User: The target is a bacterial DUF6883 domain-containing protein, and the binder is a nanobody, numbered sequentially along its chain.

Target: MKIPEDAIIADDKLTKYLLIHRPEDDKSKFLGLAGFDVSCADSLRDELRALAARVDAVEDGVNSQGTYYLVRGAITGPNGRSLKVVTVWIHLQADGSYRFVTLKPDKSRQP

Starting nanobody: EVQLVESGGGLVQAGGSLRLSCVASGIDIEDSYMAWYRQPPGNERDWVATITRGSIEYADSVKGRFTVSRDNAKNTLYLQMNSLEPEDTATYYCWDLILDIWGQGTLVTVSS

The two are predicted to dock like this:
Amino acid sequence: MKIPEDAIIADDKLTKYLLIHRPEDDKSKFLGLAGFDVSCADSLRDELRALAARVDAVEDGVNSQGTYYLVRGAITGPNGRSLKVVTVWIHLQADGSYRFVTLKPDKSRQP
Amino acid sequence: EVQLVESGGGLVQAGGSLRLSCVASGIDIEDSYMAWYRQPPGNERDWVATITRGSIEYADSVKGRFTVSRDNAKNTLYLQMNSLEPEDTATYYCWDLILDIWGQGTLVTVSS
């Protein structure tokens, strides 16, 4: 099962959460390694959609809001670098829509 | 249809405590991804804390002083603020990361 192409990736999620600098859990520093910054929100959205379109989603739990899905893979930034990510999506029970929730580095190998 | 309403702001003296509430309607916040942000006067909105399905994270500037919790029966997210400093003066916003919606904000003023 793949996340649908019409899944919602909100503008504020990109510009106010992922690409904004934060002292801890600084996703903007990680994304910046591939050249993503706040001006690149559309590029990041396109990479998230492309990843979700090519990789099967894995169910990762259910709560009263809906079913969570993980999509693991690589996204390529404006500078040509590739980042390994885990993207989190939800299938909302209330309206049946799919929404992008967050991403984090894929650290499947640990020292 | 879905709304987040912050309350509990006000004037407090330095060293004091205040608890902010964010009441959600139209969405169930149990195990949801939510955040608190603040906007100091004349400045940009800064991250304060995030609560997810498995963790709560805080900005270094508030760690140890602020605590996030939620009351599922009241569908309410809380921010307990202790040892307040004048630098904590800001409009505080809650944000639902599932629907990417913001509350209207509540003003906290910390005086010396």

What is the site like?

Advisor: It spans a helical stretch bearing target Lys13, Lys16 and Tyr17, hydrophobic strand residues Ile90 and Val101, and a polar turn around Ser64. All structures and outcomes here are computed, with no experiment behind them. Each round tests binder swaps against the reference, the best design so far.

User: Does p.Ile27Ser + p.Leu99Trp raise, lower or preserve binding?

Advisor: It greatly raises predicted binding and becomes the reference. In CDR3, Trp99 keeps leucine's contacts with target Leu92 and Arg99, reaches target Ala94 and Asp95, and hydrogen-bonds to Gln65. The broad ring plausibly covers more surface. In CDR1, Ser27 only grazes target Gln65, as isoleucine does.

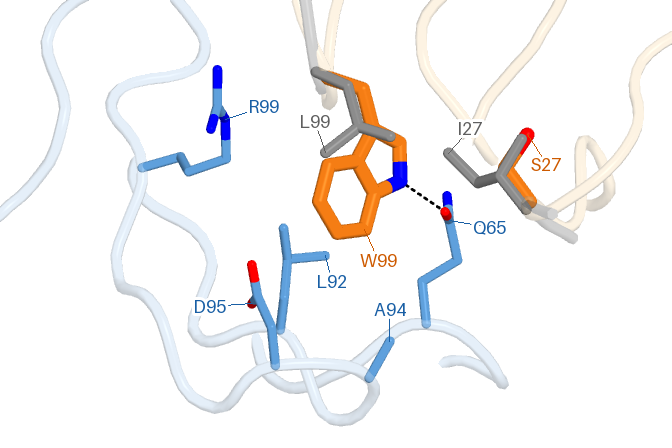
The p.Ile27Ser + p.Leu99Trp swaps (old side chains gray, new orange) beside target Gln65, Leu92 and Ala94 (blue). Dashes in these pictures mark polar contacts in a single prediction; the text goes by what most predictions agree on, which may be fewer bonds.

User: Does p.Asp28Asn + p.Thr50Asp + p.Arg53Tyr outperform the reference?

Advisor: Yes, in the predictions, so these swaps carry forward. In CDR2, Asp50 gains a salt bridge to target Arg22, perhaps outweighing the one Arg53 makes with target Asp60, which Tyr53 loses. Asn28 keeps the hydrogen bond to target Ser64. No swap can be credited alone.

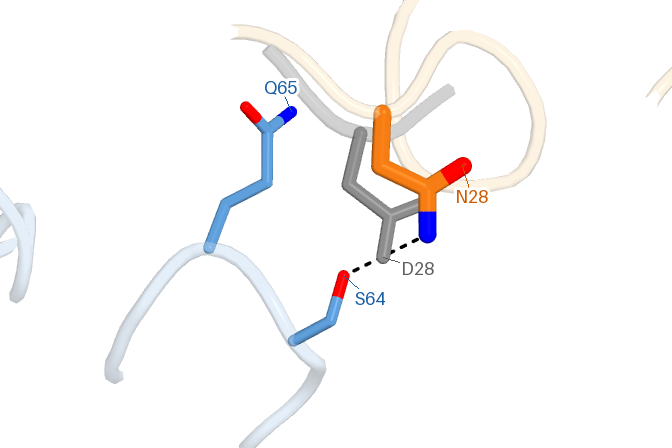
The p.Asp28Asn swap beside target Ser64 and Gln65.

User: Is p.Asp31Ser + p.Asp50Glu affinity-enhancing, affinity-reducing or neutral?

Advisor: Sharply affinity-reducing, as modelled. In CDR1, Ser31 still bonds to target Ser64 but loses aspartate's backbone-mediated bonds along that turn. Glu50 retains the salt bridge to target Arg22, so the visible damage is at position 31.

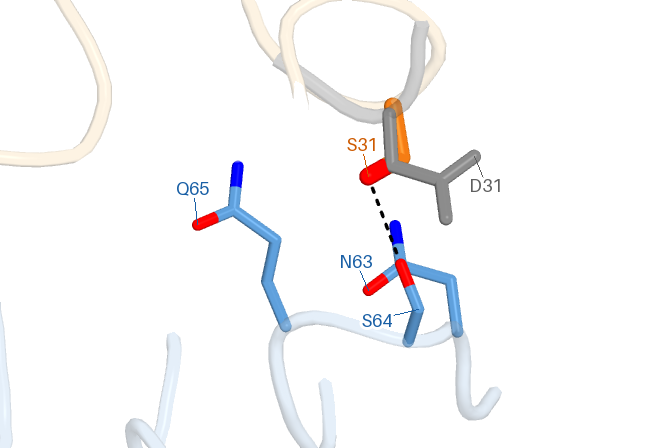
The p.Asp31Ser swap beside target Asn63, Ser64 and Gln65.

User: Would p.Tyr33Asp + p.Asp100His be a stronger or weaker candidate?

Advisor: Much weaker, by prediction, and it cannot be placed reliably. The swaps remove a ring lying against target Val101 and an acid pairing with target Lys13 and Arg99; either loss could matter.

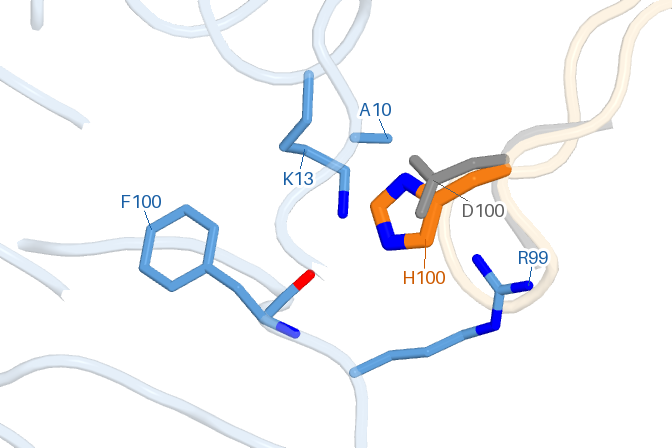
The p.Asp100His variant laid onto the reference pose, near target Lys13 and Arg99.

User: Does p.Thr52Val + p.Glu57Ser favour binding or disfavour it?

Advisor: It favours predicted binding and becomes the reference. In CDR2, Glu57 sits near target Glu24, so neutral serine probably relieves repulsion. Val52 brushes target Tyr17, where threonine has no lasting contact.

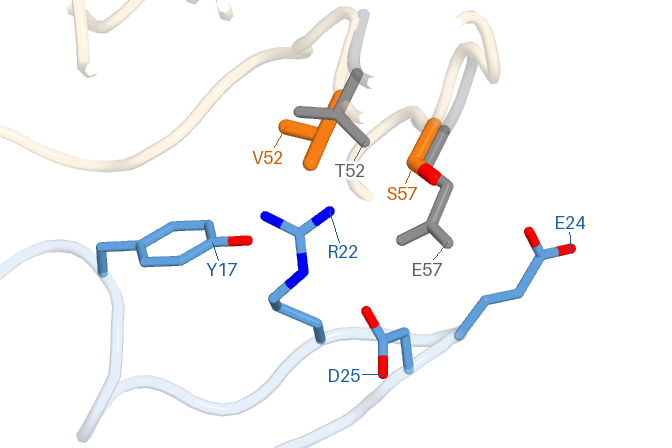
The p.Thr52Val + p.Glu57Ser swaps near target Tyr17, Arg22 and Glu24.

User: Does p.Ser32Gln + p.Tyr33Pro compromise recognition?

Advisor: Yes, predicted recognition suffers. Gln32 touches target Gln65 without serine's hydrogen bond, and Pro33 abandons target Val101. Neighbouring CDR1 bonds also go, suggesting that the loop shifts.

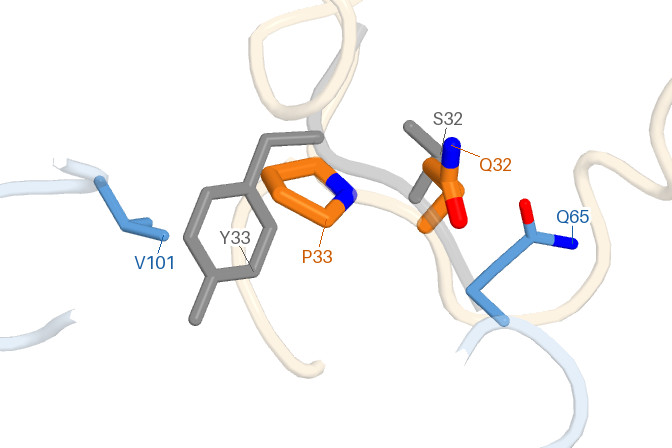
The p.Ser32Gln + p.Tyr33Pro swaps near target Gln65 and Val101.

User: What does p.Asn28Leu + p.Asp31Leu do to binding?

Advisor: It lowers predicted binding greatly. Leucine side chains cannot hydrogen-bond, and both positions lose their bonds to the target's Ser64 turn. Binder Glu30 picks up contacts there, apparently without compensating.

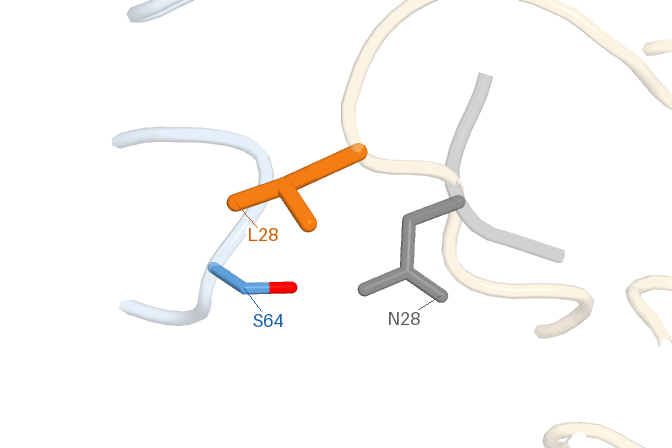
The p.Asn28Leu swap near target Ser64, with the old binder laid onto the new pose.

User: Does p.Asp31Arg + p.Asp100Glu beat the reference?

Advisor: No, it is predicted to underperform badly, with no dependable placement. Arginine may crowd the turn that Asp31 grips, while glutamate may be too long to pair well with target Lys13 and Arg99.

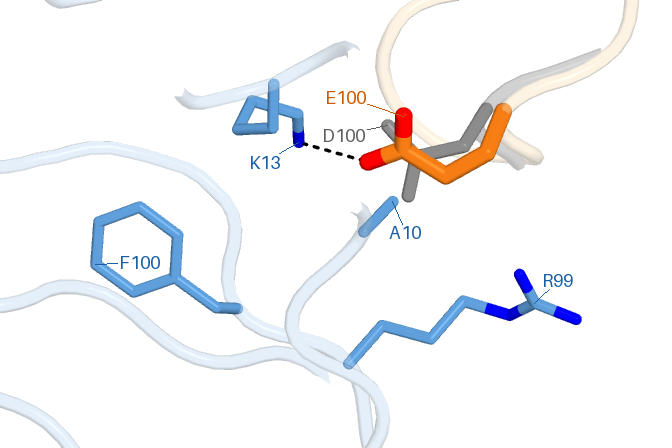
The p.Asp100Glu swap near target Lys13 and Arg99.

User: How would you classify p.Asn28Thr + p.Leu97Gly?

Advisor: Strongly affinity-reducing in the model. Thr28 loses the bond to target Ser64. Gly97 keeps its backbone bond to target Lys13 but has no side chain to cover target Tyr17, and may loosen CDR3.

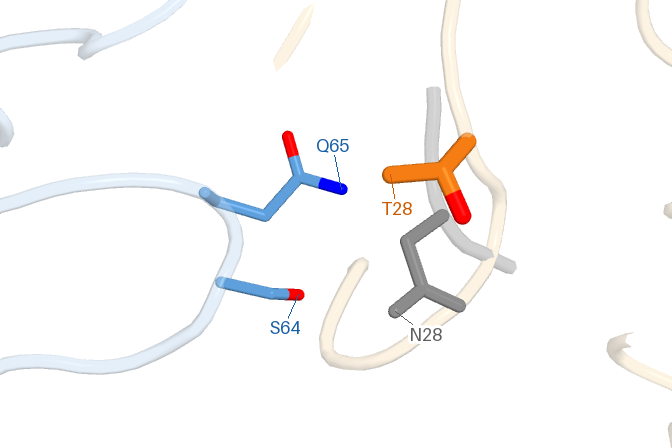
The p.Asn28Thr swap beside target Ser64 and Gln65.

User: Is p.Val52Phe + p.Asp100Leu a stronger or weaker candidate?

Advisor: Far weaker, the predictions suggest. Leu100 still touches target Ala10 but cannot form salt bridges with target Lys13 and Arg99. Phe52 merely skims target Tyr68, offering little in return.

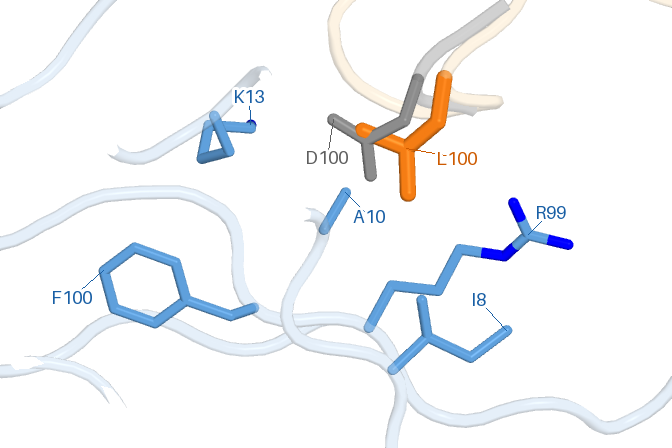
The p.Asp100Leu swap near target Ala10, Lys13 and Arg99.

User: Is binding favoured by p.Ser27Ile + p.Asp31Asn?

Advisor: It is predicted to be disfavoured. Ile27 forfeits the hydrogen bond that the reference's Ser27 makes to target Gln65. Asn31, despite resembling aspartate, keeps only part of its bonding to the turn.

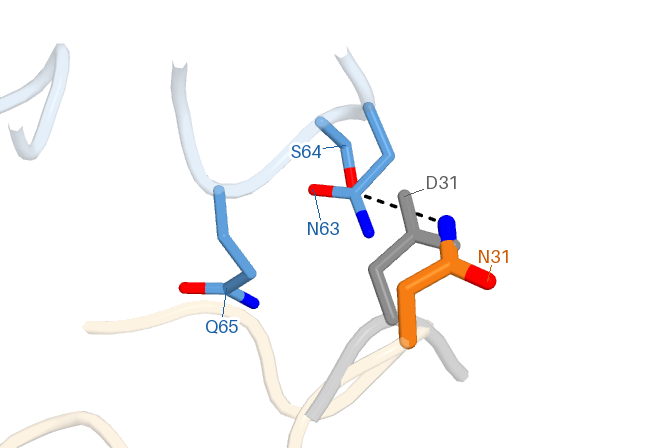
The p.Asp31Asn swap beside target Asn63, Ser64 and Gln65.

User: Is recognition compromised by p.Val52Leu + p.Trp95Asn?

Advisor: Yes, severely, as computed. In CDR3, Trp95 lies across target Asp12, Lys13, Lys16 and Tyr17, and small, polar asparagine loses that whole footprint. Leu52 meets target Tyr17 more fully, but apparently not enough to compensate.

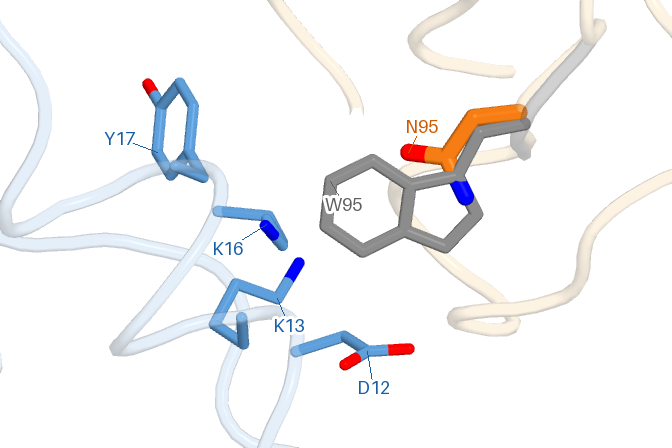
The p.Trp95Asn swap near target Asp12, Lys13, Lys16 and Tyr17.

User: Does p.Ser32Asp + p.Asp50Glu raise or lower binding?

Advisor: It lowers predicted binding steeply. Asp32 still bonds to target Gln65 and Glu50 to target Arg22, so their own contacts do not explain it. Binder Asn28 and Asp31 lose bonds to the turn, possibly reflecting a changed fit.

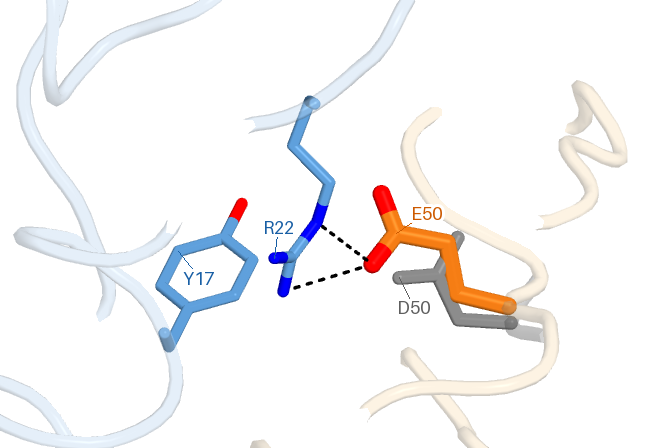
The p.Asp50Glu swap near target Tyr17 and Arg22.

User: Does p.Asn28Arg + p.Asp31Glu + p.Ile98Lys outperform the reference?

Advisor: No, it falls far behind in the predictions, and its position is uncertain. Lysine puts a charge where CDR3's Ile98 nestles against target Ile90 and Val101, and the longer CDR1 side chains may not fit the turn.

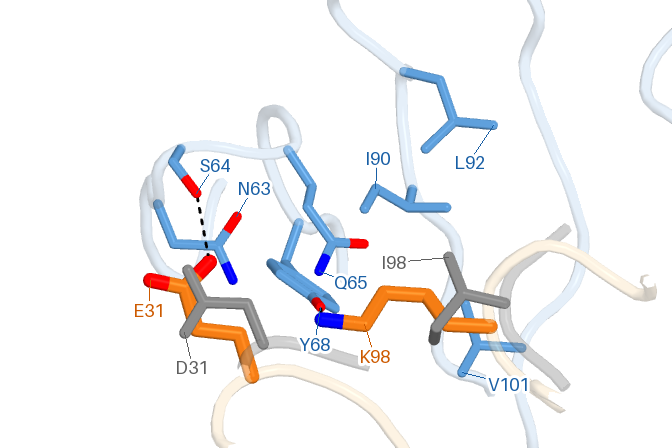
The p.Asp31Glu + p.Ile98Lys swaps near target Ser64, Ile90 and Val101.

User: Which class fits p.Gly26Gln + p.Ile98Phe + p.Asp100Ser?

Advisor: Heavily affinity-reducing, by prediction, again without a trustworthy structure. Phenylalanine may be too bulky for isoleucine's spot, and serine removes the charge facing target Lys13 and Arg99. Gly26 only grazes target Gln65, leaving its swap hard to judge.

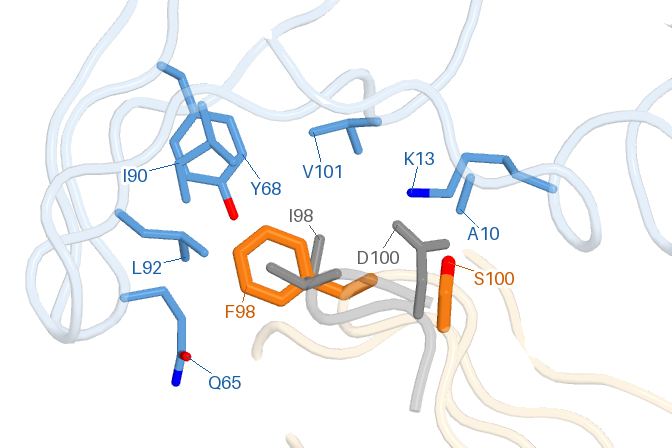
The p.Ile98Phe + p.Asp100Ser swaps near target Lys13, Ile90 and Val101.

User: Would p.Tyr58Leu + p.Leu97Val make a stronger or weaker candidate?

Advisor: A much weaker one, as modelled. Shorter Val97 touches target Lys13 instead of Tyr17, and binder Asp100 loses its salt bridge to that lysine. Position 58 only brushes target Pro23 either way.

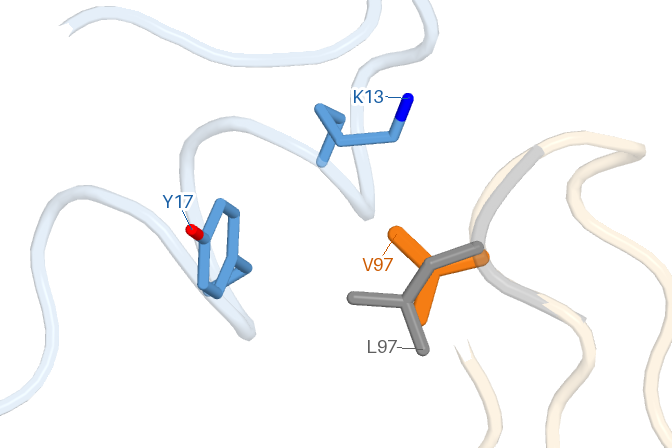
The p.Leu97Val swap near target Lys13 and Tyr17.

User: Does p.Ser27Arg + p.Asn28Asp + p.Trp95Tyr favour binding?

Advisor: It disfavours predicted binding. Tyr95 is aromatic but smaller, and only skims target Asp12 and Lys13. Arg27 preserves the bond to target Gln65, while Asp28 loses the one to target Ser64.

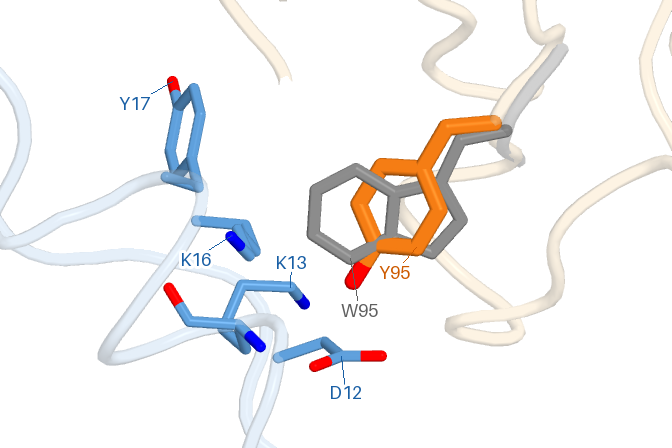
The p.Trp95Tyr swap near target Asp12, Lys13, Lys16 and Tyr17.

User: Does p.Ser27Ile + p.Trp99Leu compromise recognition?

Advisor: Yes, predicted recognition declines. Undoing the first round's swaps removes their hydrogen bonds to target Gln65 and the ring's reach to target Ala94 and Asp95. This supports the pair without separating their contributions.

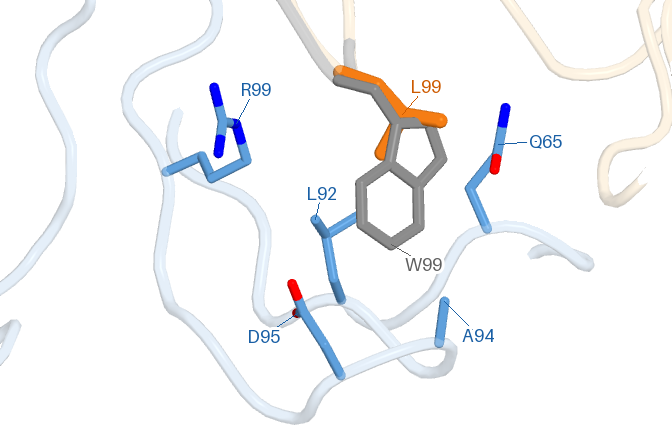
The p.Trp99Leu swap near target Gln65, Leu92, Ala94 and Asp95.

User: Which design is best overall?

Advisor: The reference from round five, with p.Ile27Ser + p.Asp28Asn + p.Thr50Asp + p.Thr52Val + p.Arg53Tyr + p.Glu57Ser + p.Leu99Trp. It is predicted to bind far better than the start, with a confidently modelled interface.

Its sequence: EVQLVESGGGLVQAGGSLRLSCVASGSNIEDSYMAWYRQPPGNERDWVADIVYGSISYADSVKGRFTVSRDNAKNTLYLQMNSLEPEDTATYYCWDLIWDIWGQGTLVTVSS

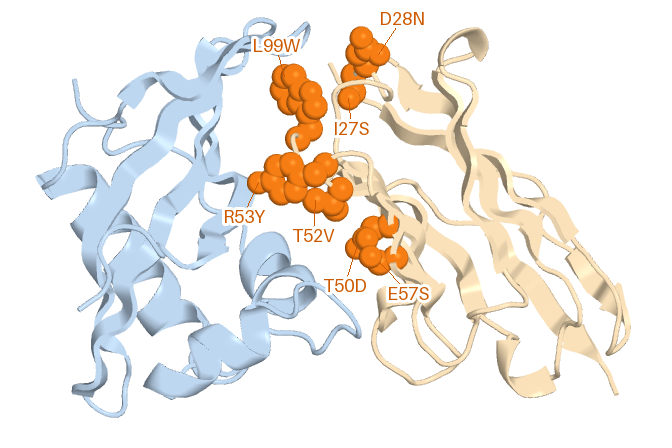
The final complex, with the target pale blue, the binder pale orange and changed side chains as orange spheres.

User: What does this target want from a binder?

Advisor: The swaps come in groups, so individual roles are inferred. The predictions favour a hydrophobic CDR3: Trp95 across the target's helix, Leu97 against target Tyr17, Ile98 against target Ile90 and Val101, and Trp99 over target Leu92. Binder Tyr33 also covers Val101, while framework Tyr37, Trp47 and Trp102 extend the interface.

They favour short acids facing positive charges, with Asp100 at target Lys13 and Arg99, and Asp50 at target Arg22. The target's Asn63 to Gln65 turn suits compact hydrogen-bonding partners: binder Ser27, Asn28, Asp31 and Ser32.

They argue against greasy or long side chains at binder positions 28 and 31, shrinking Trp95 or Leu97, charge or extra bulk at 98, replacing Asp100, and an acid at 57 beside target Glu24.